Researcher: A glutamate on a loop of the target, a DUF7344 domain-containing protein from Natrialbaceae, sits among several side chains of our antibody Fv.

The target sequence is MVVWSTVEALVAIVAAVDETVVHALHSAGALAHTARRRALSILLEREPVGRERLAALLAADEAVPHDDAERIELTLHHEHLPRLEAELFVEYDHRSGDVVLWKEPDAVRESLESV

The starting Fv is VH: QVQLPESGPRLVKPSETLSLTCSVSGESISSSSYYWTWIRQHPGKGLEWIGNINHRGTTNYSPSLKTRLTISIDTSKNQFYLRLNSATAADTAVYYCARALRRKDESGKTYQRLYVWGQGTTVTVSS VL: DIVMTQSPLSLPVTPGEPASISCRSSQSPVDPDDPQYADWYLQKPGQSPQLLIYLNSFRGSGVPDRFSGSGSGTYFTLKISRVEAEDVGVYYCMQSGEDTLTFGQGTKVEIK

Backbone model:
């Protein structure tokens, strides 16, 4: 019966209004893409890292689908870094191109292990 | 939330040892990401960095205090400590503990930032 | 032993005005492309210090975008684009890139 699946959907909607649950869903979405996870792994080891350098490191990363560094840099600028910044994983200085972790390294590491 | 309450005697006599404890709550002191830090502020004056210690007991000391200074850590109690021998009136200050995040840049150079601070405790050195 | 020298030491302001505090490091960077290892802290009246800016560029958690860092070489500037009444207190620069750390003398920002 459709009624029971509707009740489950309503329960999920109510749970999604909980700020803790909403935050967890947004953080999981930020980590859904391999390039974003690998970028955070690089930043765990060193910061700041410039956007161009980060793109070059991702282009050389075996876990990231092969692409040239210029295309990766554009995707970092327009999609990945904004997405990570919105979920407070990084701060991205658009003028210098530099990226740092915003979250504590231990918290970032824990988030990456849970994906 | 991480909290860093300072504690210890508020009055110390000259020539005695000034001893303070920082009790870390809300997180483990054993993480390799941090330096556990002491800072003080003399009456009406600015901030003075005293020194720090990591989870393994490695320390860095202010050169001006180094000969009198011991910082230690007890990971089983989640505490770190300040001891300053041969106290004088010049050691009267508000003492803060702080958690410093230790990071490396692309060249391998280490830097720190003091992003969590205790509330501070006043220590008076007087006869 | 790195000395951080702040100017001015006292800065009266009117709410809504911009404000600027400078800090000079006794140590020159080896590579001009290296990060600037200067942090800024604010101590509001009766409170513990709080991190405002690190690497002379990045805002700490919850710090409004009216605070920004600028400068090069041995010269660092903290800027407040529009001072608010809650911004009063003592501002400290700190050299952050060594095993031992050093603060500037502080700049007291007060209304009027």
């Amino acid at each position: 019966m459709v009624v029971w699946s509707t009740v489950e959907a309503l329960v999920a909607i109510v749970a999604a209004v909980d700020e803790t649950v909403v935050h967890a869903l947004h953080s999981a979405g930020a980590l859904a893409h391999t390039a974003r996870r690998r970028a955070l792994s690089i930043l765990l080891e060193r910061e700041p890292v410039g956007r161009e350098r980060l793109a070059a490191l991702l282009a050389a990363d075996e876990a990231v689908p092969h692409d040239d560094a210029e295309r990766i840099e554009l995707t970092l600028h327009h999609e990945h870094l904004p997405r990570l910044e919105a979920e407070l994983f990084v701060e991205y200085d658009h003028r210098s191109g530099d990226v740092v972790l915003w979250k504590e390294p231990d918290a970032v590491r824990e988030s990456l292990e849970s994906v | 939330q991480v909290q860093l309450p300072e504690s210890g005697p508020r009055l110390v006599k000259p020539s005695e040892t000034l001893s303070l404890t920082c009790s870390v709550s809300g997180e483990s002191i054993s993480s390799s990401s941090y330096y556990w830090t002491w800072i003080r502020q003399h009456p009406g004056k600015g901030l003075e960095w005293i020194g720090n210690i990591n989870h393994r007991g490695t320390t860095n000391y202010s050169p001006s205090l180094k000969t009198r200074l011991t910082i230690s850590i007890d990971t089983s109690k989640n505490q770190f400590y300040l001891r300053l021998n041969s106290a004088t009136a010049a050691d009267t200050a508000v003492y803060y503990c702080a958690r410093a995040l230790r990071r490396k840049d692309e060249s391998g150079k280490t830097y720190q930032r003091l992003y969590v601070w205790g509330q501070g405790t006043t220590v008076t050195v007087s006869s | 032993d790195i000395v951080m020298t702040q100017s001015p030491l006292s800065l009266p302001v009117t709410p809504g005005e911009p404000a600027s505090i400078s800090c000079r490091s006794s140590q020159s960077p080896v590579d001009p492309d290296d990060p600037q290892y200067a942090d800024w802290y604010l101590q509001k009246p009766g409170q513990s210090p709080q991190l405002l800016i690190y690497l002379n560029s990045f805002r700490g958690s919850g710090v409004p975008d009216r605070f920004s860092g600028s400068g090069s070489g041995t010269y660092f500037t903290l800027k407040i684009s529009r001072v608010e009444a809650e911004d009063v207190g003592v501002y400290y620069c700190m050299q952050s890139g060594e095993d031992t750390l050093t603060f500037g003398q502080g700049t007291k920002v007060e209304i009027k």

How do they meet?

Modeller: Both the complexes and the binding outcomes are computed predictions, with nothing measured. Numbering is sequential along each chain; binder residues carry VH or VL, and unprefixed residues are the target's. That glutamate is E47, which forms salt bridges with VH R103 and VH R113 in CDR-H3. Elsewhere, VH meets E104, P105 and D106, while VL covers P48 and a strand surface bearing E91, D93, D98 and V100.

Researcher: Each step is compared with the baseline, the best design so far. What does VL S57K do in CDR-L2?

Modeller: The modelled interface improves greatly. The serine hydrogen-bonds to D93. The lysine packs against D93, hydrogen-bonds to S96 and forms a salt bridge with D98. A long, positively charged side chain seems well suited to this acidic patch, and the replacement enters the baseline.

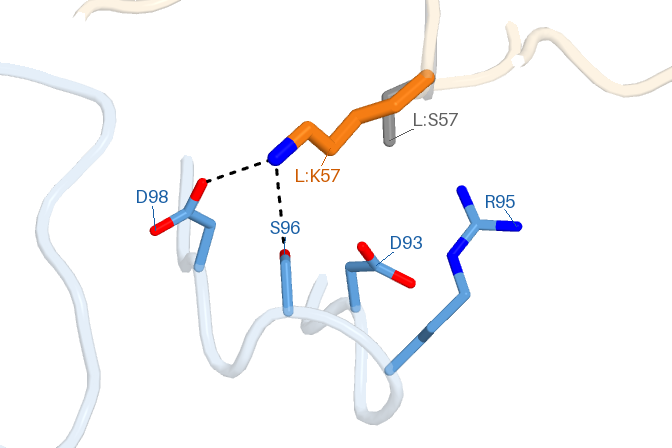
VL S57K near target D93, R95, S96 and D98, with the old side chain gray, the new one orange and target residues blue. Dashes in these pictures mark polar contacts in a single prediction; the description keeps to bonds found in a majority of the models.

Researcher: And VL D33N, in CDR-L1?

Modeller: The prediction is essentially unchanged. Neither side chain keeps a steady contact with the target, which may be why removing the charge matters so little. The baseline stays.

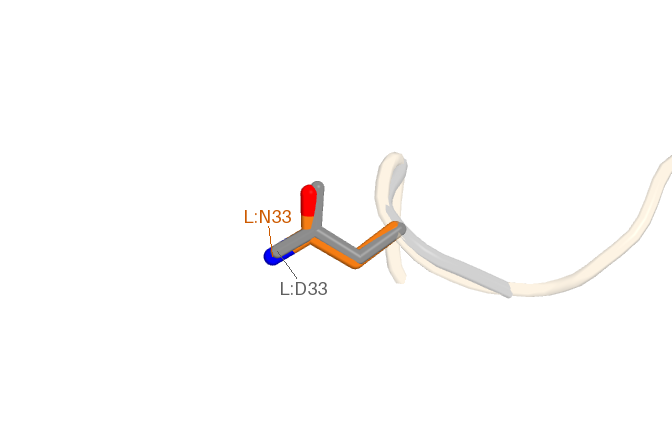
VL D33N, with no target residue close enough to draw.

Researcher: What about VL Y54G, in the framework?

Modeller: It is a poorer predicted binder, so the tyrosine stays. Its ring packs against V100, and glycine has no side chain to cover that hydrophobic spot. The hydrogen bond from VH Y115 to E104 also disappears, so the effect may spread beyond the replaced residue.

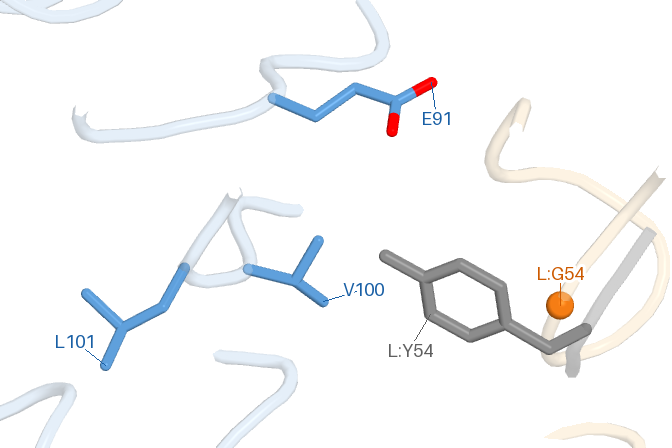
VL Y54G near target E91, V100 and L101.

Researcher: How does VH R103K fare?

Modeller: It brings a large predicted loss and is dropped. The arginine hydrogen-bonds to the backbone of L43 and L44, packs against E47 and P105, and forms a salt bridge with E47. With lysine, the model cannot place the antibody reliably. Charge alone appears insufficient: arginine's flat guanidinium group can donate hydrogen bonds in an arrangement that lysine's single amine cannot copy.

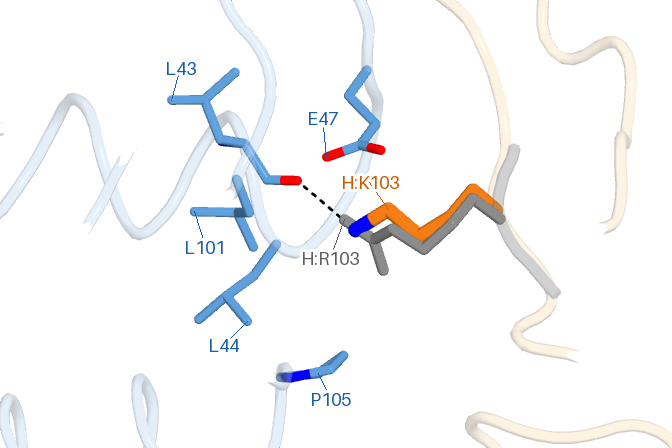
VH R103K near target L43, L44, E47, L101 and P105.

Researcher: Suppose we combine VH R103Y, VH Y111F and VL F58N.

Modeller: That comes out far behind in the prediction, with no trustworthy arrangement of the complex. It removes the arginine, the hydroxyl of VH Y111, a residue that hydrogen-bonds to E47, and the VL F58 ring lying across E91, D93, D98 and V100. Any of these could contribute, and none is kept.

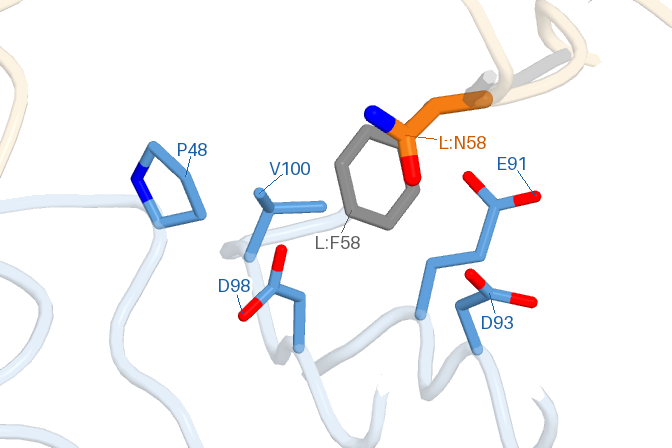
VL F58N laid onto the earlier design's pose, near target P48, E91, D93, D98 and V100.

Researcher: What happens with VH K104R and VH D105L, neighbours in CDR-H3?

Modeller: The modelled interface deteriorates sharply, and the binding position becomes uncertain. In the baseline, VH K104 makes a backbone-to-backbone hydrogen bond with E47, while VH D105 only grazes R46, E47 and P48. Those contacts don't explain so large a drop. The pair is set aside.

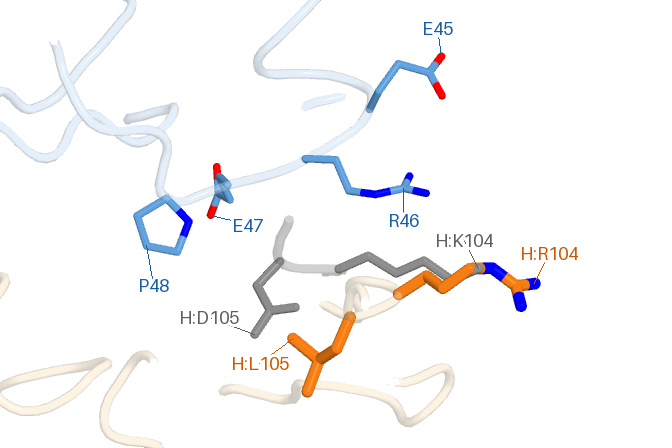
VH K104R and VH D105L laid onto the earlier design's pose, near target E45, R46, E47 and P48.

Researcher: And VH S33A with VL P35Y and VL Y54D?

Modeller: The result is a much poorer predicted binder, lacking a dependable pose, and the baseline stands. VH S33 in CDR-H1 hydrogen-bonds to D106, which alanine's side chain cannot do. VL P35 in CDR-L1 rests against P48, where tyrosine would add bulk. Aspartate would swap the ring over V100 for a negative charge near E91. Their separate effects are unknown.

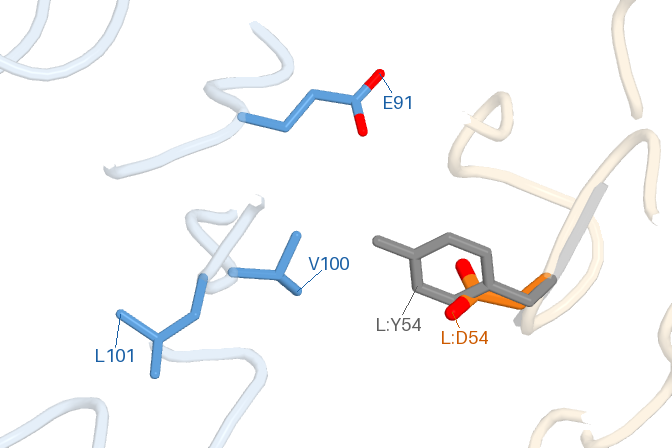
VL Y54D laid onto the earlier design's pose, near target E91, V100 and L101.

Researcher: How about VH K109S with VH Y111H, both in CDR-H3?

Modeller: They give a predicted gain and join the baseline. VH position 109 has no steady contact before or after. The smaller histidine keeps the tyrosine's hydrogen bond to the E47 backbone but gives up its side-chain bond and packing. Meanwhile, VH E106 gains a salt bridge with R46, and VL Y37 takes over from VL P35 against P48. The loops may settle more favorably, though neither replacement can be credited alone.

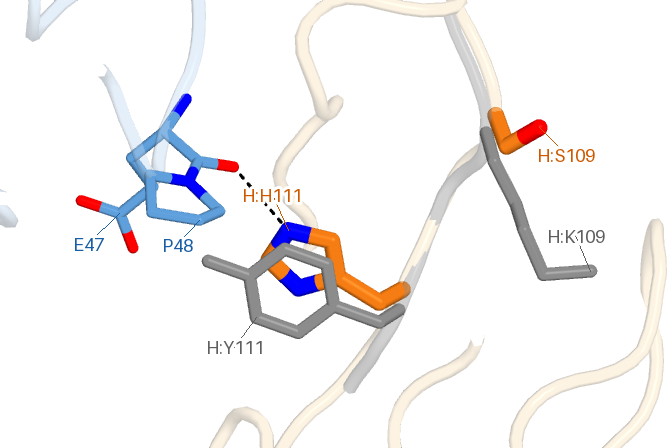
VH Y111H and VH K109S near target E47 and P48.

Researcher: Does reversing a charge with VH D105K matter?

Modeller: It comes out level in the prediction and is not adopted. The aspartate brushes R46, E47 and P48, and the lysine brushes just R46 and E47. Neither forms a salt bridge, so being near an acidic residue seems insufficient to make a positive charge useful.

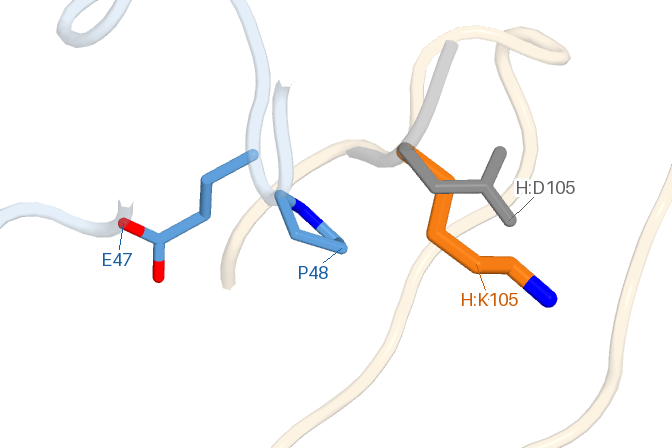
VH D105K near target E47 and P48.

Researcher: What do VL Y54F and VL F58Y do together?

Modeller: The predicted loss is large, so both are discarded. VL F54 still packs against V100, but VL Y58 covers only E91 and V100, losing the phenylalanine's contacts with D93 and D98. VH E106 gains packing against R53, and VL P35 displaces VL Y37 at P48. The reduced strand coverage is a plausible cause, though this pair cannot establish it.

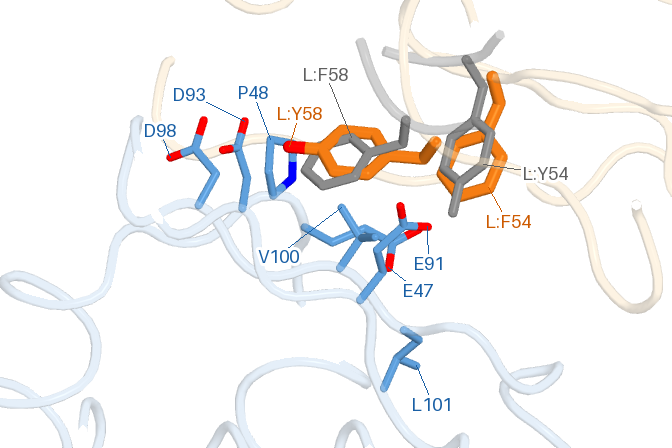
VL F58Y and VL Y54F near target E47, P48, E91, D93, D98, V100 and L101.

Researcher: What about VH Y115A, VL P29S and VL D34V?

Modeller: This design comes out ahead in the prediction and becomes the baseline. VH Y115 in CDR-H3 already lacks a steady target contact by this stage, as do the two CDR-L1 residues, and their replacements make none. VL L55 gains packing against E47, while VH H111 loses its hydrogen bond to the E47 backbone. The benefit is presumably indirect; the contacts don't account for it.

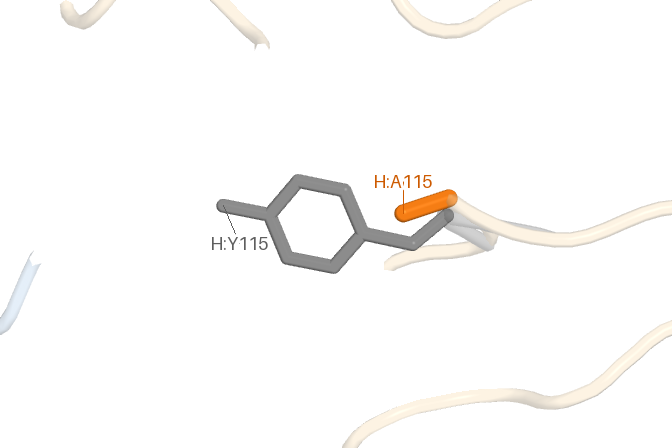
VH Y115A, with no target residue close enough to draw.

Researcher: And VL F58Y by itself?

Modeller: The modelled interface deteriorates greatly, and phenylalanine stays. Again the tyrosine retains E91 and V100 but loses D93 and D98, and VL K57 stops packing against D98. The added hydroxyl probably fits poorly here and shifts the ring. This replacement could therefore explain the earlier loss with VL Y54F, whose own effect remains unknown.

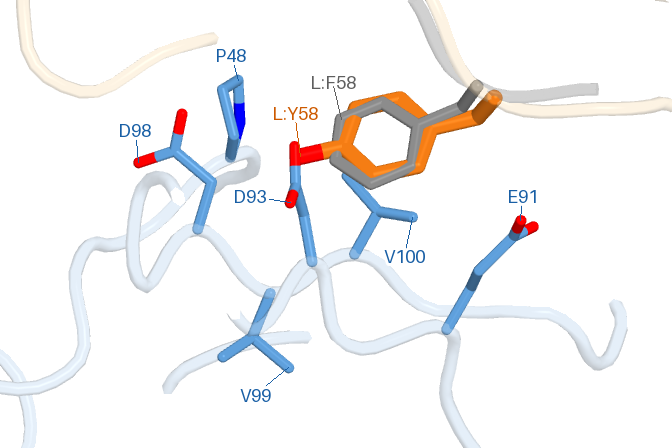
VL F58Y near target P48, E91, D93, D98, V99 and V100.

Researcher: How do VH K104R and VH D105L behave on the current baseline?

Modeller: There is little predicted change this time, and the baseline holds. The arginine preserves the backbone hydrogen bond with E47, which needs no particular side chain. The leucine only skims R46, E47 and P48, and VH E106 loses its packing against V49. Since the same pair gives a large predicted loss on the earlier baseline, its effect seems to depend on the surrounding sequence.

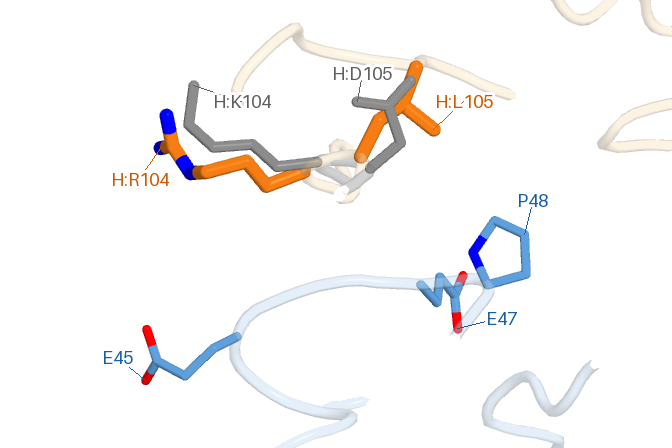
VH K104R and VH D105L near target E45, E47 and P48.

Researcher: What comes of VH R103W with VH E106G?

Modeller: It is a far poorer predicted binder, with no convincing placement, and is not carried forward. Tryptophan cannot reproduce the arginine's salt bridge with E47. Glycine removes the glutamate's salt bridges with R46 and R53 and its packing against R46 and V49. Both plausibly hurt, in unknown proportions.

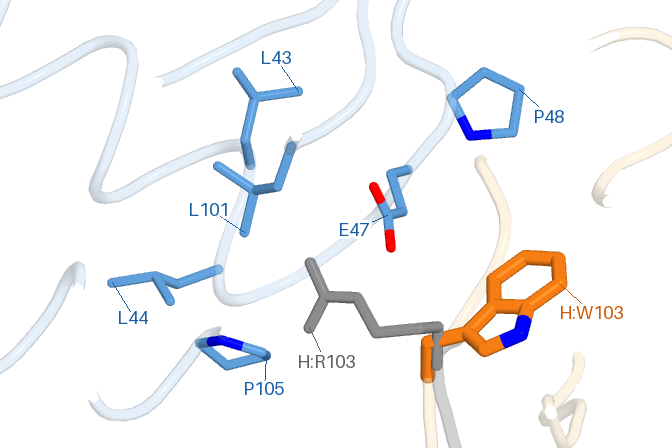
VH R103W near target L43, L44, E47, P48, L101 and P105.

Researcher: And VH R103N with VL R59N?

Modeller: They fall far behind in the prediction, leaving the baseline intact. VH N103 still packs against E47, but the salt bridge, the bonds to the L43 and L44 backbone and the P105 contact vanish. VL R59 in CDR-L2 only grazes E91 and W102, and its replacement just E91. VH S33 switches its hydrogen bond from D106 to R109, and VL Y54 gains one to the backbone of target L101. Losing VH R103 is the likelier cause, consistent with the lysine step.

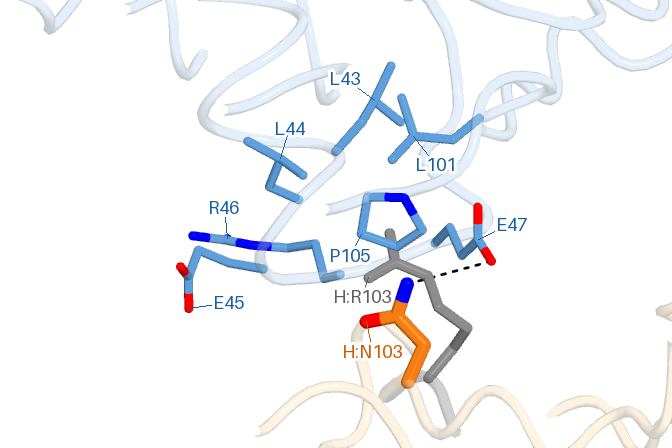
VH R103N near target L43, L44, E45, R46, E47, L101 and P105.

Researcher: What if VH L101F accompanies VH K104R in CDR-H3?

Modeller: A large predicted loss follows, and neither is kept. The phenylalanine packs against P105 as the leucine does, and the backbone bond from VH position 104 to E47 survives. However, VH R103 leaves P105 and packs against L44. The bulkier ring may crowd it, especially as VH K104R is tolerated on this baseline alongside VH D105L, but no step tests the phenylalanine alone.

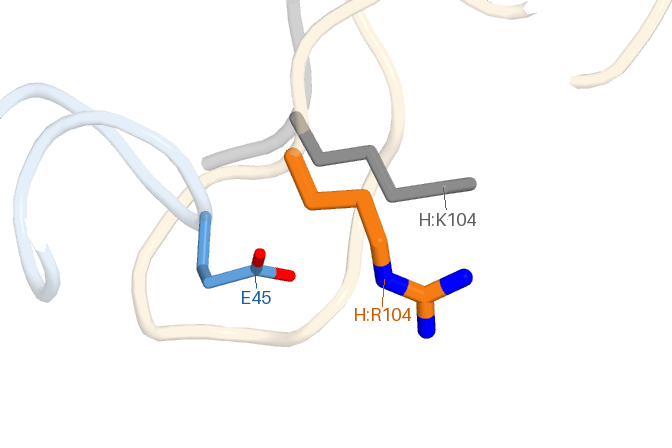
VH K104R near target E45.

Researcher: How about VH R56S in CDR-H2, with VH R102P and VH H111Y in CDR-H3?

Modeller: The modelled interface is about as good as before, so the baseline remains. None of these positions holds a steady target contact before or after, and the restored tyrosine does not recover its bonds to E47. VH R103 comes near the like-charged R109, while VL Y54 gains a hydrogen bond to the backbone of target L101, possibly offsetting that repulsion.

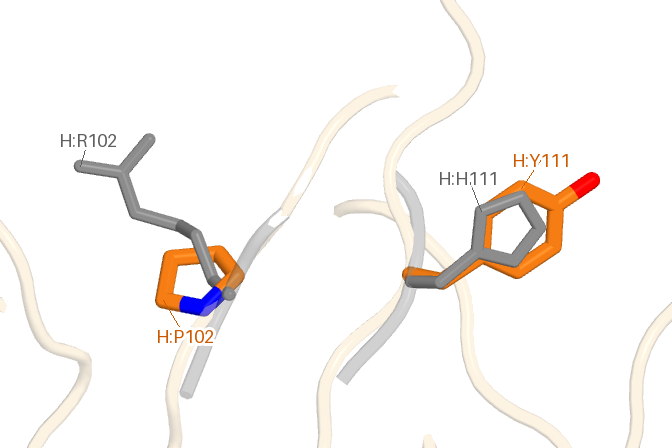
VH H111Y and VH R102P, with no target residue close enough to draw.

Researcher: Which design is best overall?

Modeller: The one carrying VH K109S, VH Y111H, VH Y115A, VL P29S, VL D34V and VL S57K. It is a far better predicted binder than the start, although its modelled interface has only moderate confidence.

Its sequence is VH: QVQLPESGPRLVKPSETLSLTCSVSGESISSSSYYWTWIRQHPGKGLEWIGNINHRGTTNYSPSLKTRLTISIDTSKNQFYLRLNSATAADTAVYYCARALRRKDESGSTHQRLAVWGQGTTVTVSS VL: DIVMTQSPLSLPVTPGEPASISCRSSQSSVDPDVPQYADWYLQKPGQSPQLLIYLNKFRGSGVPDRFSGSGSGTYFTLKISRVEAEDVGVYYCMQSGEDTLTFGQGTKVEIK

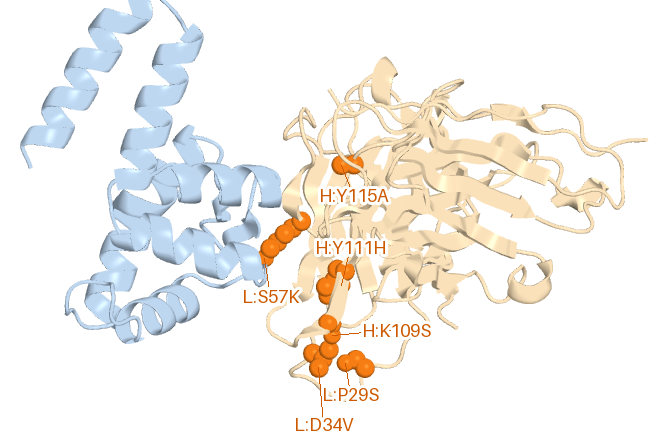
The whole final complex, with the target pale blue, the binder pale orange and side chains that differ from the start as orange spheres.

Researcher: What does this target want from a binder?

Modeller: The predictions favor positive charges placed precisely against its acidic surface: arginine at VH 103, joining E47 to the L43 and L44 backbone, and lysine at VL 57, reaching D93, S96 and D98. They also favor phenylalanine at VL 58 across the strands and a ring such as tyrosine at VL 54 over V100.

Supporting contacts, not tested singly, include VH L101 against P105, VH E106 against R46 and R53, VH R113 against E47, VH R99 and VH Y34 against E104, and VH S31 and VH S33 against D106.

The predictions argue against replacing VH R103, even with lysine, adding a hydroxyl to VL F58 or stripping the side chain from VL Y54, and they suggest caution about extra bulk at VH 101. Positions with little target contact offer more freedom, but their effects can depend on the rest of the design.